Scientist: The target is a stress-response A/B barrel domain-containing protein from Actinomycetes, and the binder is a nanobody.

Target sequence: MFNHVGHLTLALGTTDDQVEAILSGLLALPGQIHGLVEAEVVRDAGLTDGNATLRFHMRFDSEEAWRVYGKHPAHVAVVTEHIAPVLGSKAFVQYDDAAVRRGFATTPE

Starting nanobody: EVQLLESGGGEVQPGGSLRLSCAASGFTVSDYAMSWYRQAPGKQREWVSVILSDGETYYAESVKGRFTISRDNAKNTLYLQMSSLRAEDTAVYYCARRHVRNVKQKSFSWGQGTLVTVKP

The predicted pose of the binder on its target:
Amino acid sequence: MFNHVGHLTLALGTTDDQVEAILSGLLALPGQIHGLVEAEVVRDAGLTDGNATLRFHMRFDSEEAWRVYGKHPAHVAVVTEHIAPVLGSKAFVQYDDAAVRRGFATTPE
Amino acid sequence: EVQLLESGGGEVQPGGSLRLSCAASGFTVSDYAMSWYRQAPGKQREWVSVILSDGETYYAESVKGRFTISRDNAKNTLYLQMSSLRAEDTAVYYCARRHVRNVKQKSFSWGQGTLVTVKP
């Protein structure tokens, strides 16, 4: 699968309702956008100063589905109505599952 | 020491154009998300456009295709080019620097505003 992961840092003074509108808007997109298989969102836990406000992870059937998603009206509406009004900065990563590397703990005895 | 000064407002006929300027001092405009907001009489202030530090731009649906946000780093100035103006665009326009993680600052730094009037 193809992955689009983003961290959004929102303007100070953004309300909890404004954040929730972003999360809910993003979570609704798999039902509206062909090739978008899964949306995952989380608020930052607030443990370290300077962290982003929230993280999303969008999973697609293909890289082409991700390119279509970028201009899809449902996605653009979430961006225009909920994100852009409060966005301070963003950082994105895109990758195919095949590029993922994993390390595992060994179980001590 | 952070200052934002809007100018370029005035009266215009429907379908006309105006260019708003926001001269900034005390910080570098390209380091921040810079935005335009507007407030019509009796209404809440609403977001119009933003340019991020990386140069990416976004617009409210009501102005998309008619307004263009830009900046001139040499002049440390933010612009809003407005075209195809309509009566509903009549408002005081404000530029703002967006703050993130403001432990000792306001959520936004605002200018004083410049009035745009589109005659009926």

What is the site like?

Colleague: It spans loops, strands and part of a helix. Every structure and binding outcome here is a computed prediction, with nothing measured. Numbering each chain sequentially, the nanobody's CDR3 meets the target around Thr9 to Leu12 and Ala84 to Leu87, while CDR2 faces target Val79, Ala84, Leu87 and Lys90. Framework residues Tyr37 and Trp47 reach target Pro85.

Scientist: With that design as the reference, what does Arg101His in CDR3 do?

Colleague: It comes out about level in the prediction and is not kept. Arginine rests against target Asn51 and hydrogen-bonds to its backbone. Histidine instead lies against target Leu12 and Thr53 and bonds backbone to backbone with Leu10, while binder Asn102 takes over the Asn51 bond. The exchanges may cancel out.

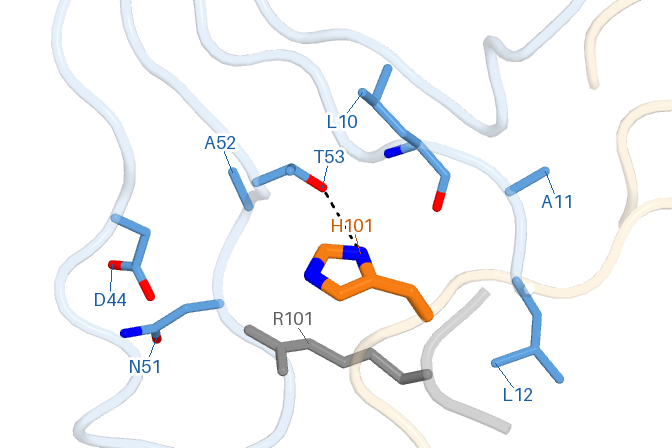
Arg101His near target Leu10, Leu12, Asn51 and Thr53, with the old side chain gray, the new one orange and target residues blue. Dashes in these pictures mark polar contacts in a single prediction; the discussion ignores those that don't recur across predictions.

Scientist: What about Leu52Trp in CDR2 together with Arg101Asn?

Colleague: The pair is predicted to impair binding severely and is dropped. Binder Leu52 ordinarily sits against target Leu87 and Lys90, and Arg101 against target Asn51. The mutant cannot be placed reliably, so its contacts are unknown, and neither mutation can be blamed alone.

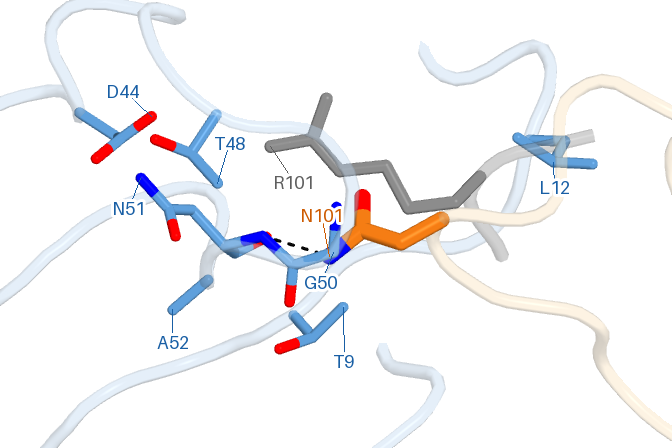
Arg101Asn near target Thr9, Leu12, Gly50 and Asn51.

Scientist: And Tyr59Val in CDR2?

Colleague: Predicted binding hardly changes, so the reference stands. Either side chain only grazes target Thr80. Binder Arg101 loses its hydrogen bond to target Asn51, at no apparent cost.

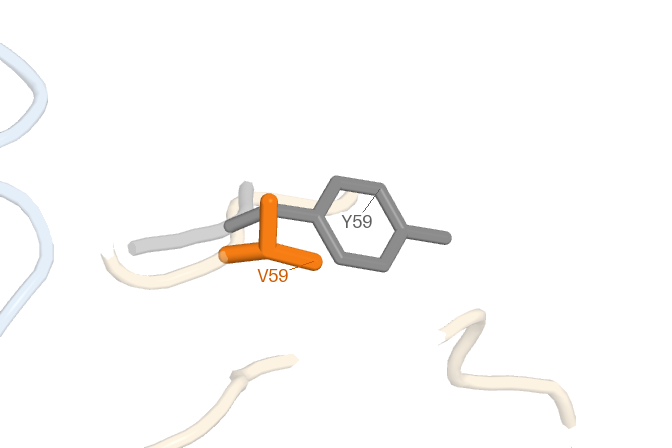
Tyr59Val, with no target residue close enough to draw.

Scientist: How does Gln105Ala in CDR3 fare?

Colleague: It comes out ahead in the prediction and becomes the reference. Glutamine only brushes target Leu12, alanine makes no lasting contact, and the bond from binder Arg101 to target Asn51 disappears. These contacts do not explain the gain.

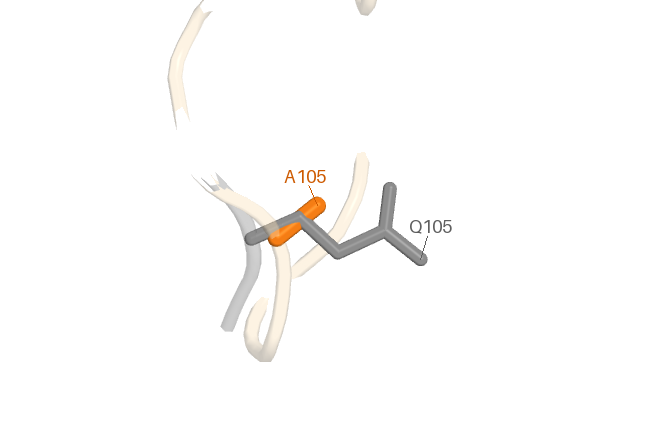
Gln105Ala, with no target residue close enough to draw.

Scientist: The next step is His99Tyr, in the same loop.

Colleague: That design is less likely to bind, by the model, and is set aside. The backbone hydrogen bond with target Leu12 survives, but histidine's packing against it is lost. Binder Asn102 now meets that leucine, while binder Ser107 and Phe108 stop packing against target Leu12 and Ala11, respectively. The larger ring may unsettle the loop.

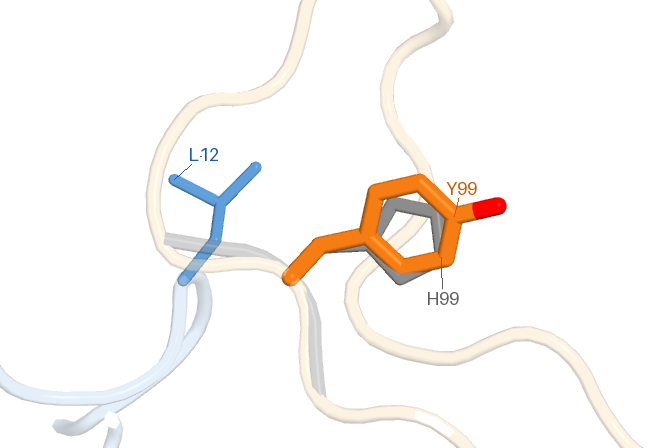
His99Tyr beside target Leu12.

Scientist: What happens with Leu52Gly?

Colleague: It falls far behind in the prediction, so leucine stays. No dependable pose emerges, but glycine has no side chain to lay against target Leu87 and Lys90, and losing that nonpolar cover is a plausible cause.

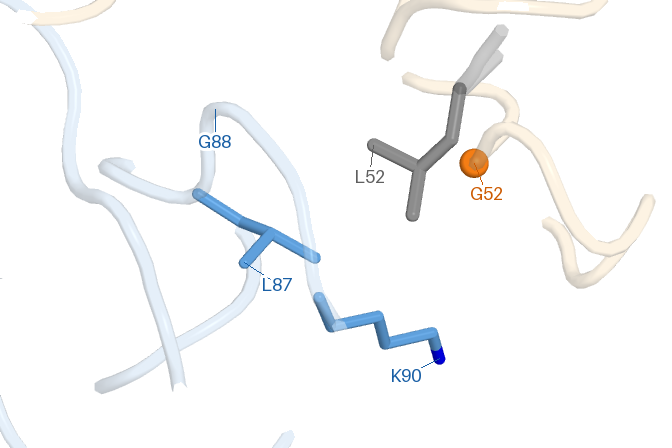
Leu52Gly near target Leu87, Gly88 and Lys90.

Scientist: And His99Asn combined with Phe108Asn?

Colleague: Together they are predicted to improve binding greatly, and both join Ala105 in the reference. Binder Asn99 keeps the backbone bond with target Leu12 without histidine's packing. Phe108 leans on target Ala11, whereas Asn108 only skims Ala11 and Leu12. Binder Ser107 also loses its packing and a hydrogen bond to target Leu12. Lost contacts do not explain a gain, though smaller polar side chains might let the loop settle more comfortably.

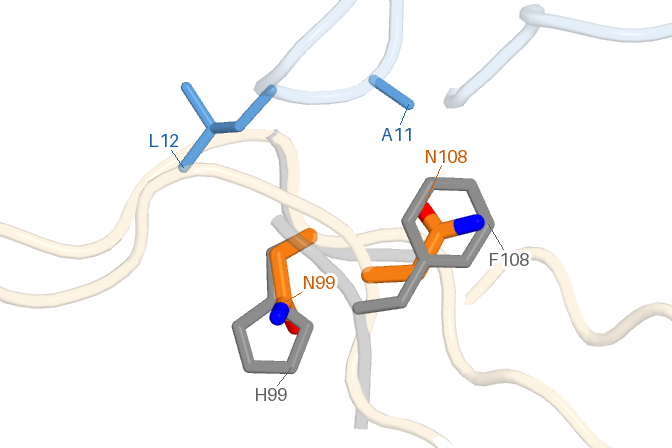
His99Asn and Phe108Asn beside target Ala11 and Leu12.

Scientist: What comes of Tyr59Arg with Asn102Thr?

Colleague: By the model, binding is about as likely as before, and neither is kept. Binder position 59 still only grazes target Thr80. Thr102 brushes target Gly50, where asparagine has no stable contact. Both positions look peripheral.

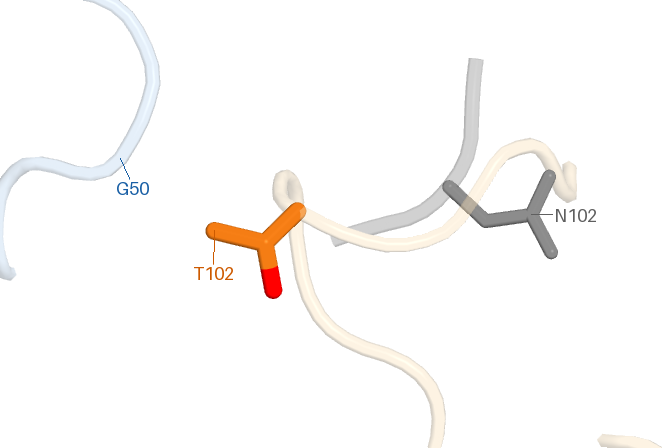
Asn102Thr near target Gly50, with the old binder overlaid on the new pose.

Scientist: How about Leu52Asp?

Colleague: It is much less likely to bind, by the model, and is discarded. Aspartate trades leucine's packing against target Leu87 and Lys90 for a salt bridge to that lysine. Binder Tyr58 gains a hydrogen bond to the same lysine, and binder Val50 meets target Ala84. These additions apparently cannot replace the hydrophobic fit, perhaps because a charge is costly to bury beside target Leu87.

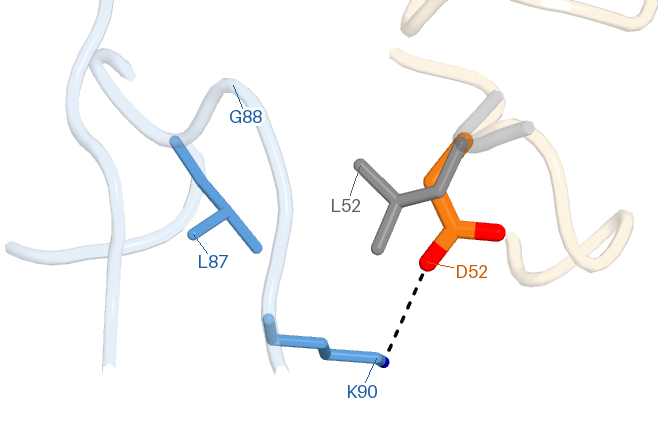
Leu52Asp near target Leu87, Gly88 and Lys90.

Scientist: What does the reversal Asn99His do?

Colleague: It comes out far behind in the prediction, so Asn99 stays. Histidine keeps the backbone bond and regains packing against target Leu12, while binder Tyr37 loses its hydrogen bond to the backbone of target Pro85. This step isolates position 99: asparagine matters there, at least with Asn108 present. What Asn108 itself contributes remains open.

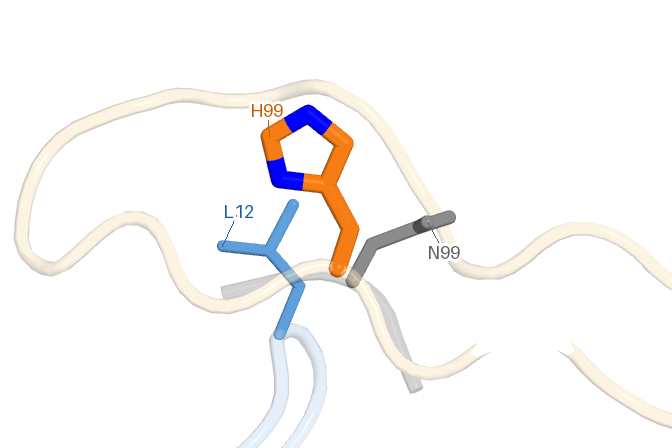
Asn99His beside target Leu12.

Scientist: And Lys106Asn with Asn108Leu?

Colleague: They are predicted to impair binding sharply, and the reference holds. Binder Lys106 bonds backbone to backbone with target Gly13, whereas Asn106 merely brushes target Leu12. Leu108 loses asparagine's light touch on the target, and the bond from binder Tyr37 to target Pro85 goes too. The loop may shift, but the mutations' effects cannot be separated.

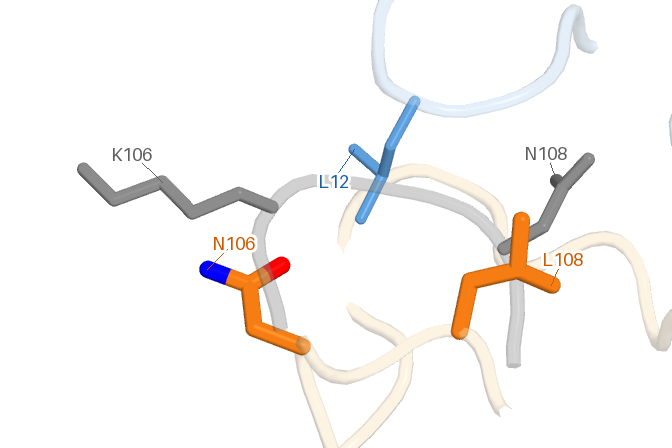
Lys106Asn and Asn108Leu near target Leu12, with the old binder overlaid on the new pose.

Scientist: What about Arg98Leu in CDR3?

Colleague: By the model, binding becomes far less likely, so arginine remains. It lies against target Ala11, Pro85 and Val86 and hydrogen-bonds to the backbones of Ala84, Pro85 and Leu87. Leucine retains only the Ala11 contact. Arginine's guanidinium group can donate hydrogen bonds to backbone carbonyls, which probably makes it a good match for this target loop.

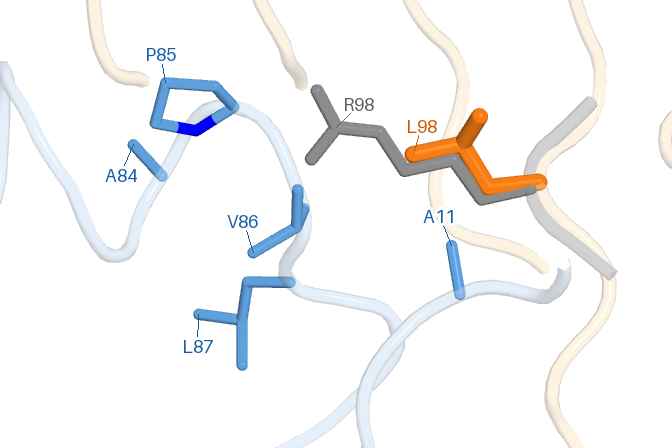
Arg98Leu among target Ala11, Ala84, Pro85, Val86 and Leu87.

Scientist: The next step pairs Leu52Val with Asn99Met.

Colleague: That pair lands far behind in the prediction and is dropped. The shorter valine loses leucine's packing and only skims target Leu87 and Gly88. Methionine keeps the backbone bond with target Leu12 and adds packing there. Binder Asn102 gains contact with target Gly50, and binder Asn108 a bond to the target Leu12 backbone. Either mutation could account for the decline.

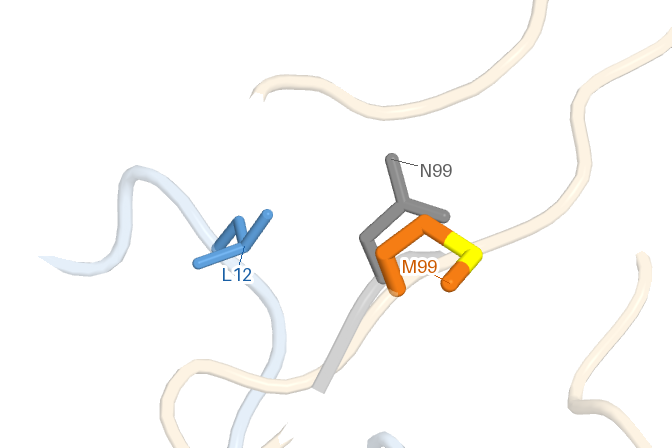
Asn99Met beside target Leu12.

Scientist: How do Asn99Gln and Lys106Trp fare together?

Colleague: They are predicted to impair binding greatly, and neither is adopted. Glutamine keeps the backbone bond and adds packing against target Leu12. Tryptophan only grazes that leucine and loses lysine's backbone bond with target Gly13. Extra length at 99, the missing bond or both may be responsible.

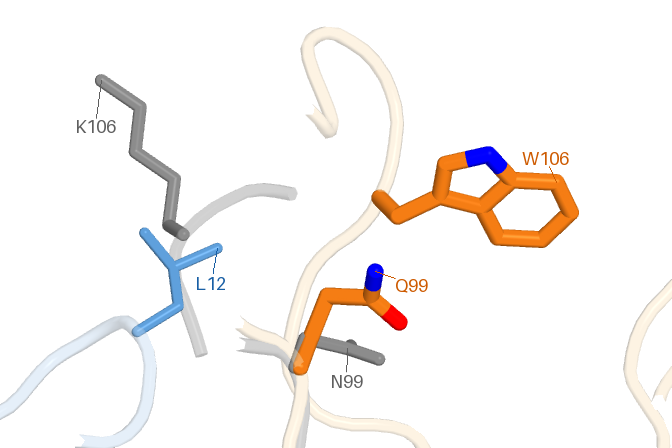
Asn99Gln and Lys106Trp beside target Leu12.

Scientist: And Tyr59Phe?

Colleague: The prediction is essentially unchanged, and tyrosine stays. With or without its hydroxyl, the ring scarcely reaches target Thr80, which fits this position's tolerance of valine and arginine.

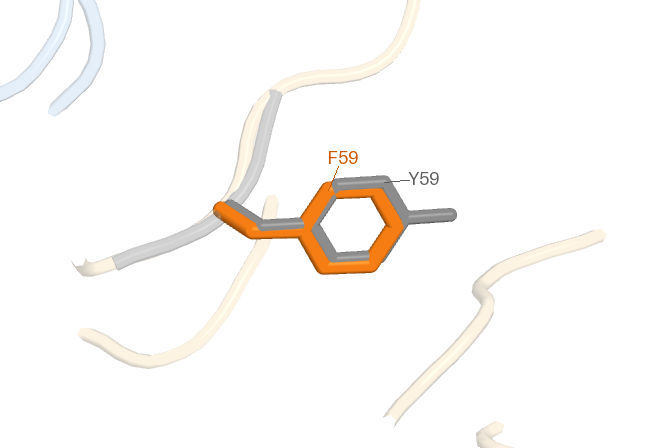
Tyr59Phe, with no target residue close enough to draw.

Scientist: What does Val100Thr in CDR3 do?

Colleague: It roughly ties in the prediction and is not carried forward. Threonine has a similar branched shape and rests on target Thr9 as valine does, so its hydroxyl seems to matter little.

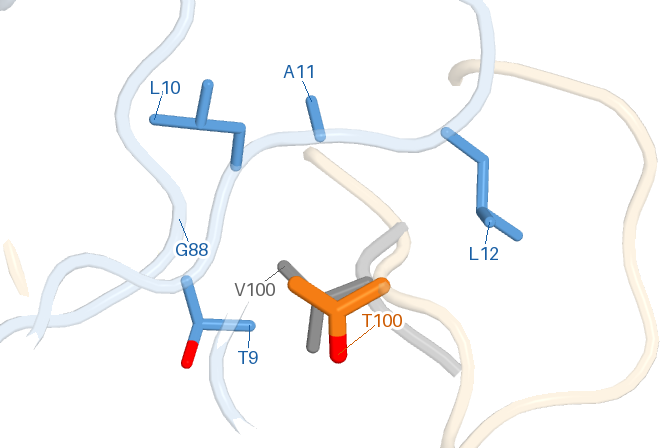
Val100Thr near target Thr9, Leu10, Ala11, Leu12 and Gly88.

Scientist: How about Tyr58Gly in CDR2?

Colleague: That design is far less likely to bind, by the model, so Tyr58 is retained. Its ring covers target Val79 and Ala84, while glycine makes no lasting contact. A new hydrogen bond from binder Lys64 to target Thr80 apparently cannot make up for uncovering that nonpolar patch.

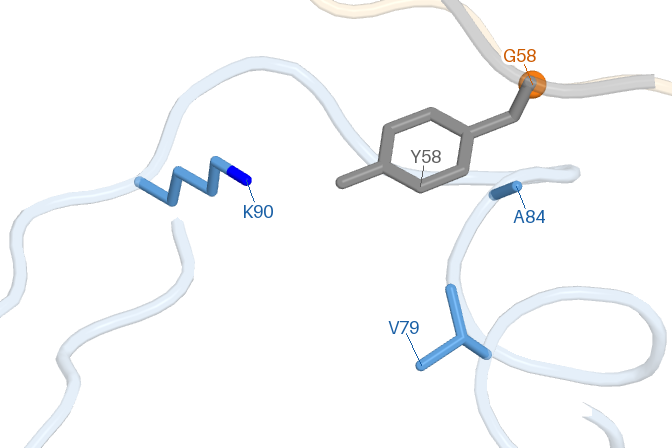
Tyr58Gly near target Val79, Ala84 and Lys90.

Scientist: And Glu56Asp, in the same loop?

Colleague: It is predicted to improve binding and enters the reference. Both acids form a salt bridge with target Lys90, but aspartate also packs against it. The shorter, less flexible side chain may hold the charge pair more snugly.

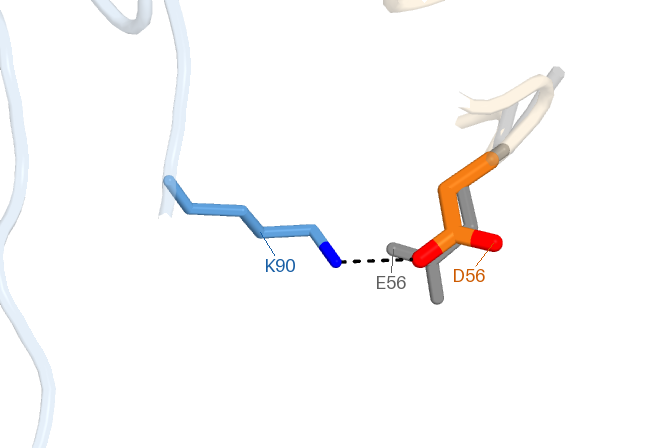
Glu56Asp beside target Lys90.

Scientist: What happens with Val100Lys?

Colleague: It comes out behind in the prediction, and valine stays. Lysine gives up the packing against target Thr9 and only brushes Leu12. Since threonine is tolerated, a compact branched shape seems to suit this spot better than a long charged one.

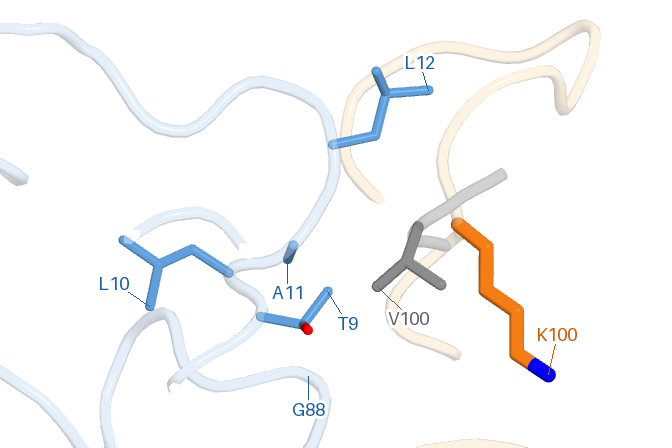
Val100Lys near target Thr9, Leu10, Ala11, Leu12 and Gly88.

Scientist: Which design is best overall?

Colleague: The one carrying Glu56Asp, His99Asn, Gln105Ala and Phe108Asn. It comes out far ahead of the start in the prediction, with a confidently modelled interface.

Its sequence: EVQLLESGGGEVQPGGSLRLSCAASGFTVSDYAMSWYRQAPGKQREWVSVILSDGDTYYAESVKGRFTISRDNAKNTLYLQMSSLRAEDTAVYYCARRNVRNVKAKSNSWGQGTLVTVKP

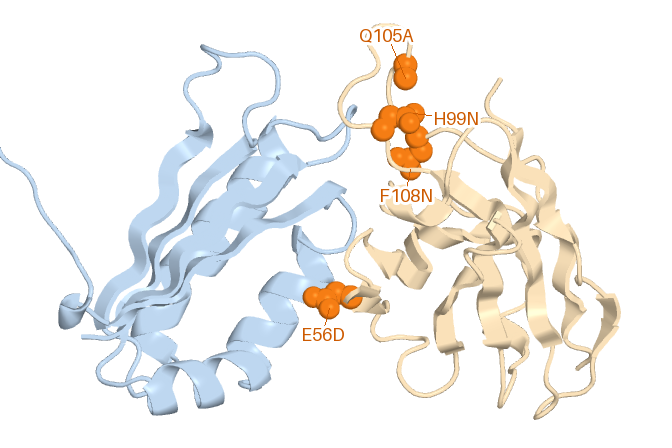
The whole final complex, with the target pale blue, the binder pale orange and the side chains that differ from the start as orange spheres.

Scientist: So what does this target want from a binder?

Colleague: In CDR2, the predictions favor leucine at 52 against target Leu87 and Lys90, and tyrosine's ring at 58 over target Val79 and Ala84. Acids at binder 54 and 56 pair with target Lys90, with aspartate preferred at 56. In CDR3, they favor Arg98 bonding to the target backbone around Pro85, a small polar asparagine at 99 beside target Leu12, and valine or threonine at 100 against target Thr9.

Binder Ala105 is favored for unclear reasons. Asn108 and Lys106, whose backbone bonds to target Gly13, have support only from paired mutations. Binder Ala33 and Trp47 add packing but, like Asp54, are untested, while position 59 tolerates varied side chains.

The predictions argue against stripping the side chain from binder 52 or 58, putting an acid at 52, swapping Arg98 for a nonpolar residue, or placing longer side chains at 99 or 100. New contacts elsewhere do not appear to repay those losses.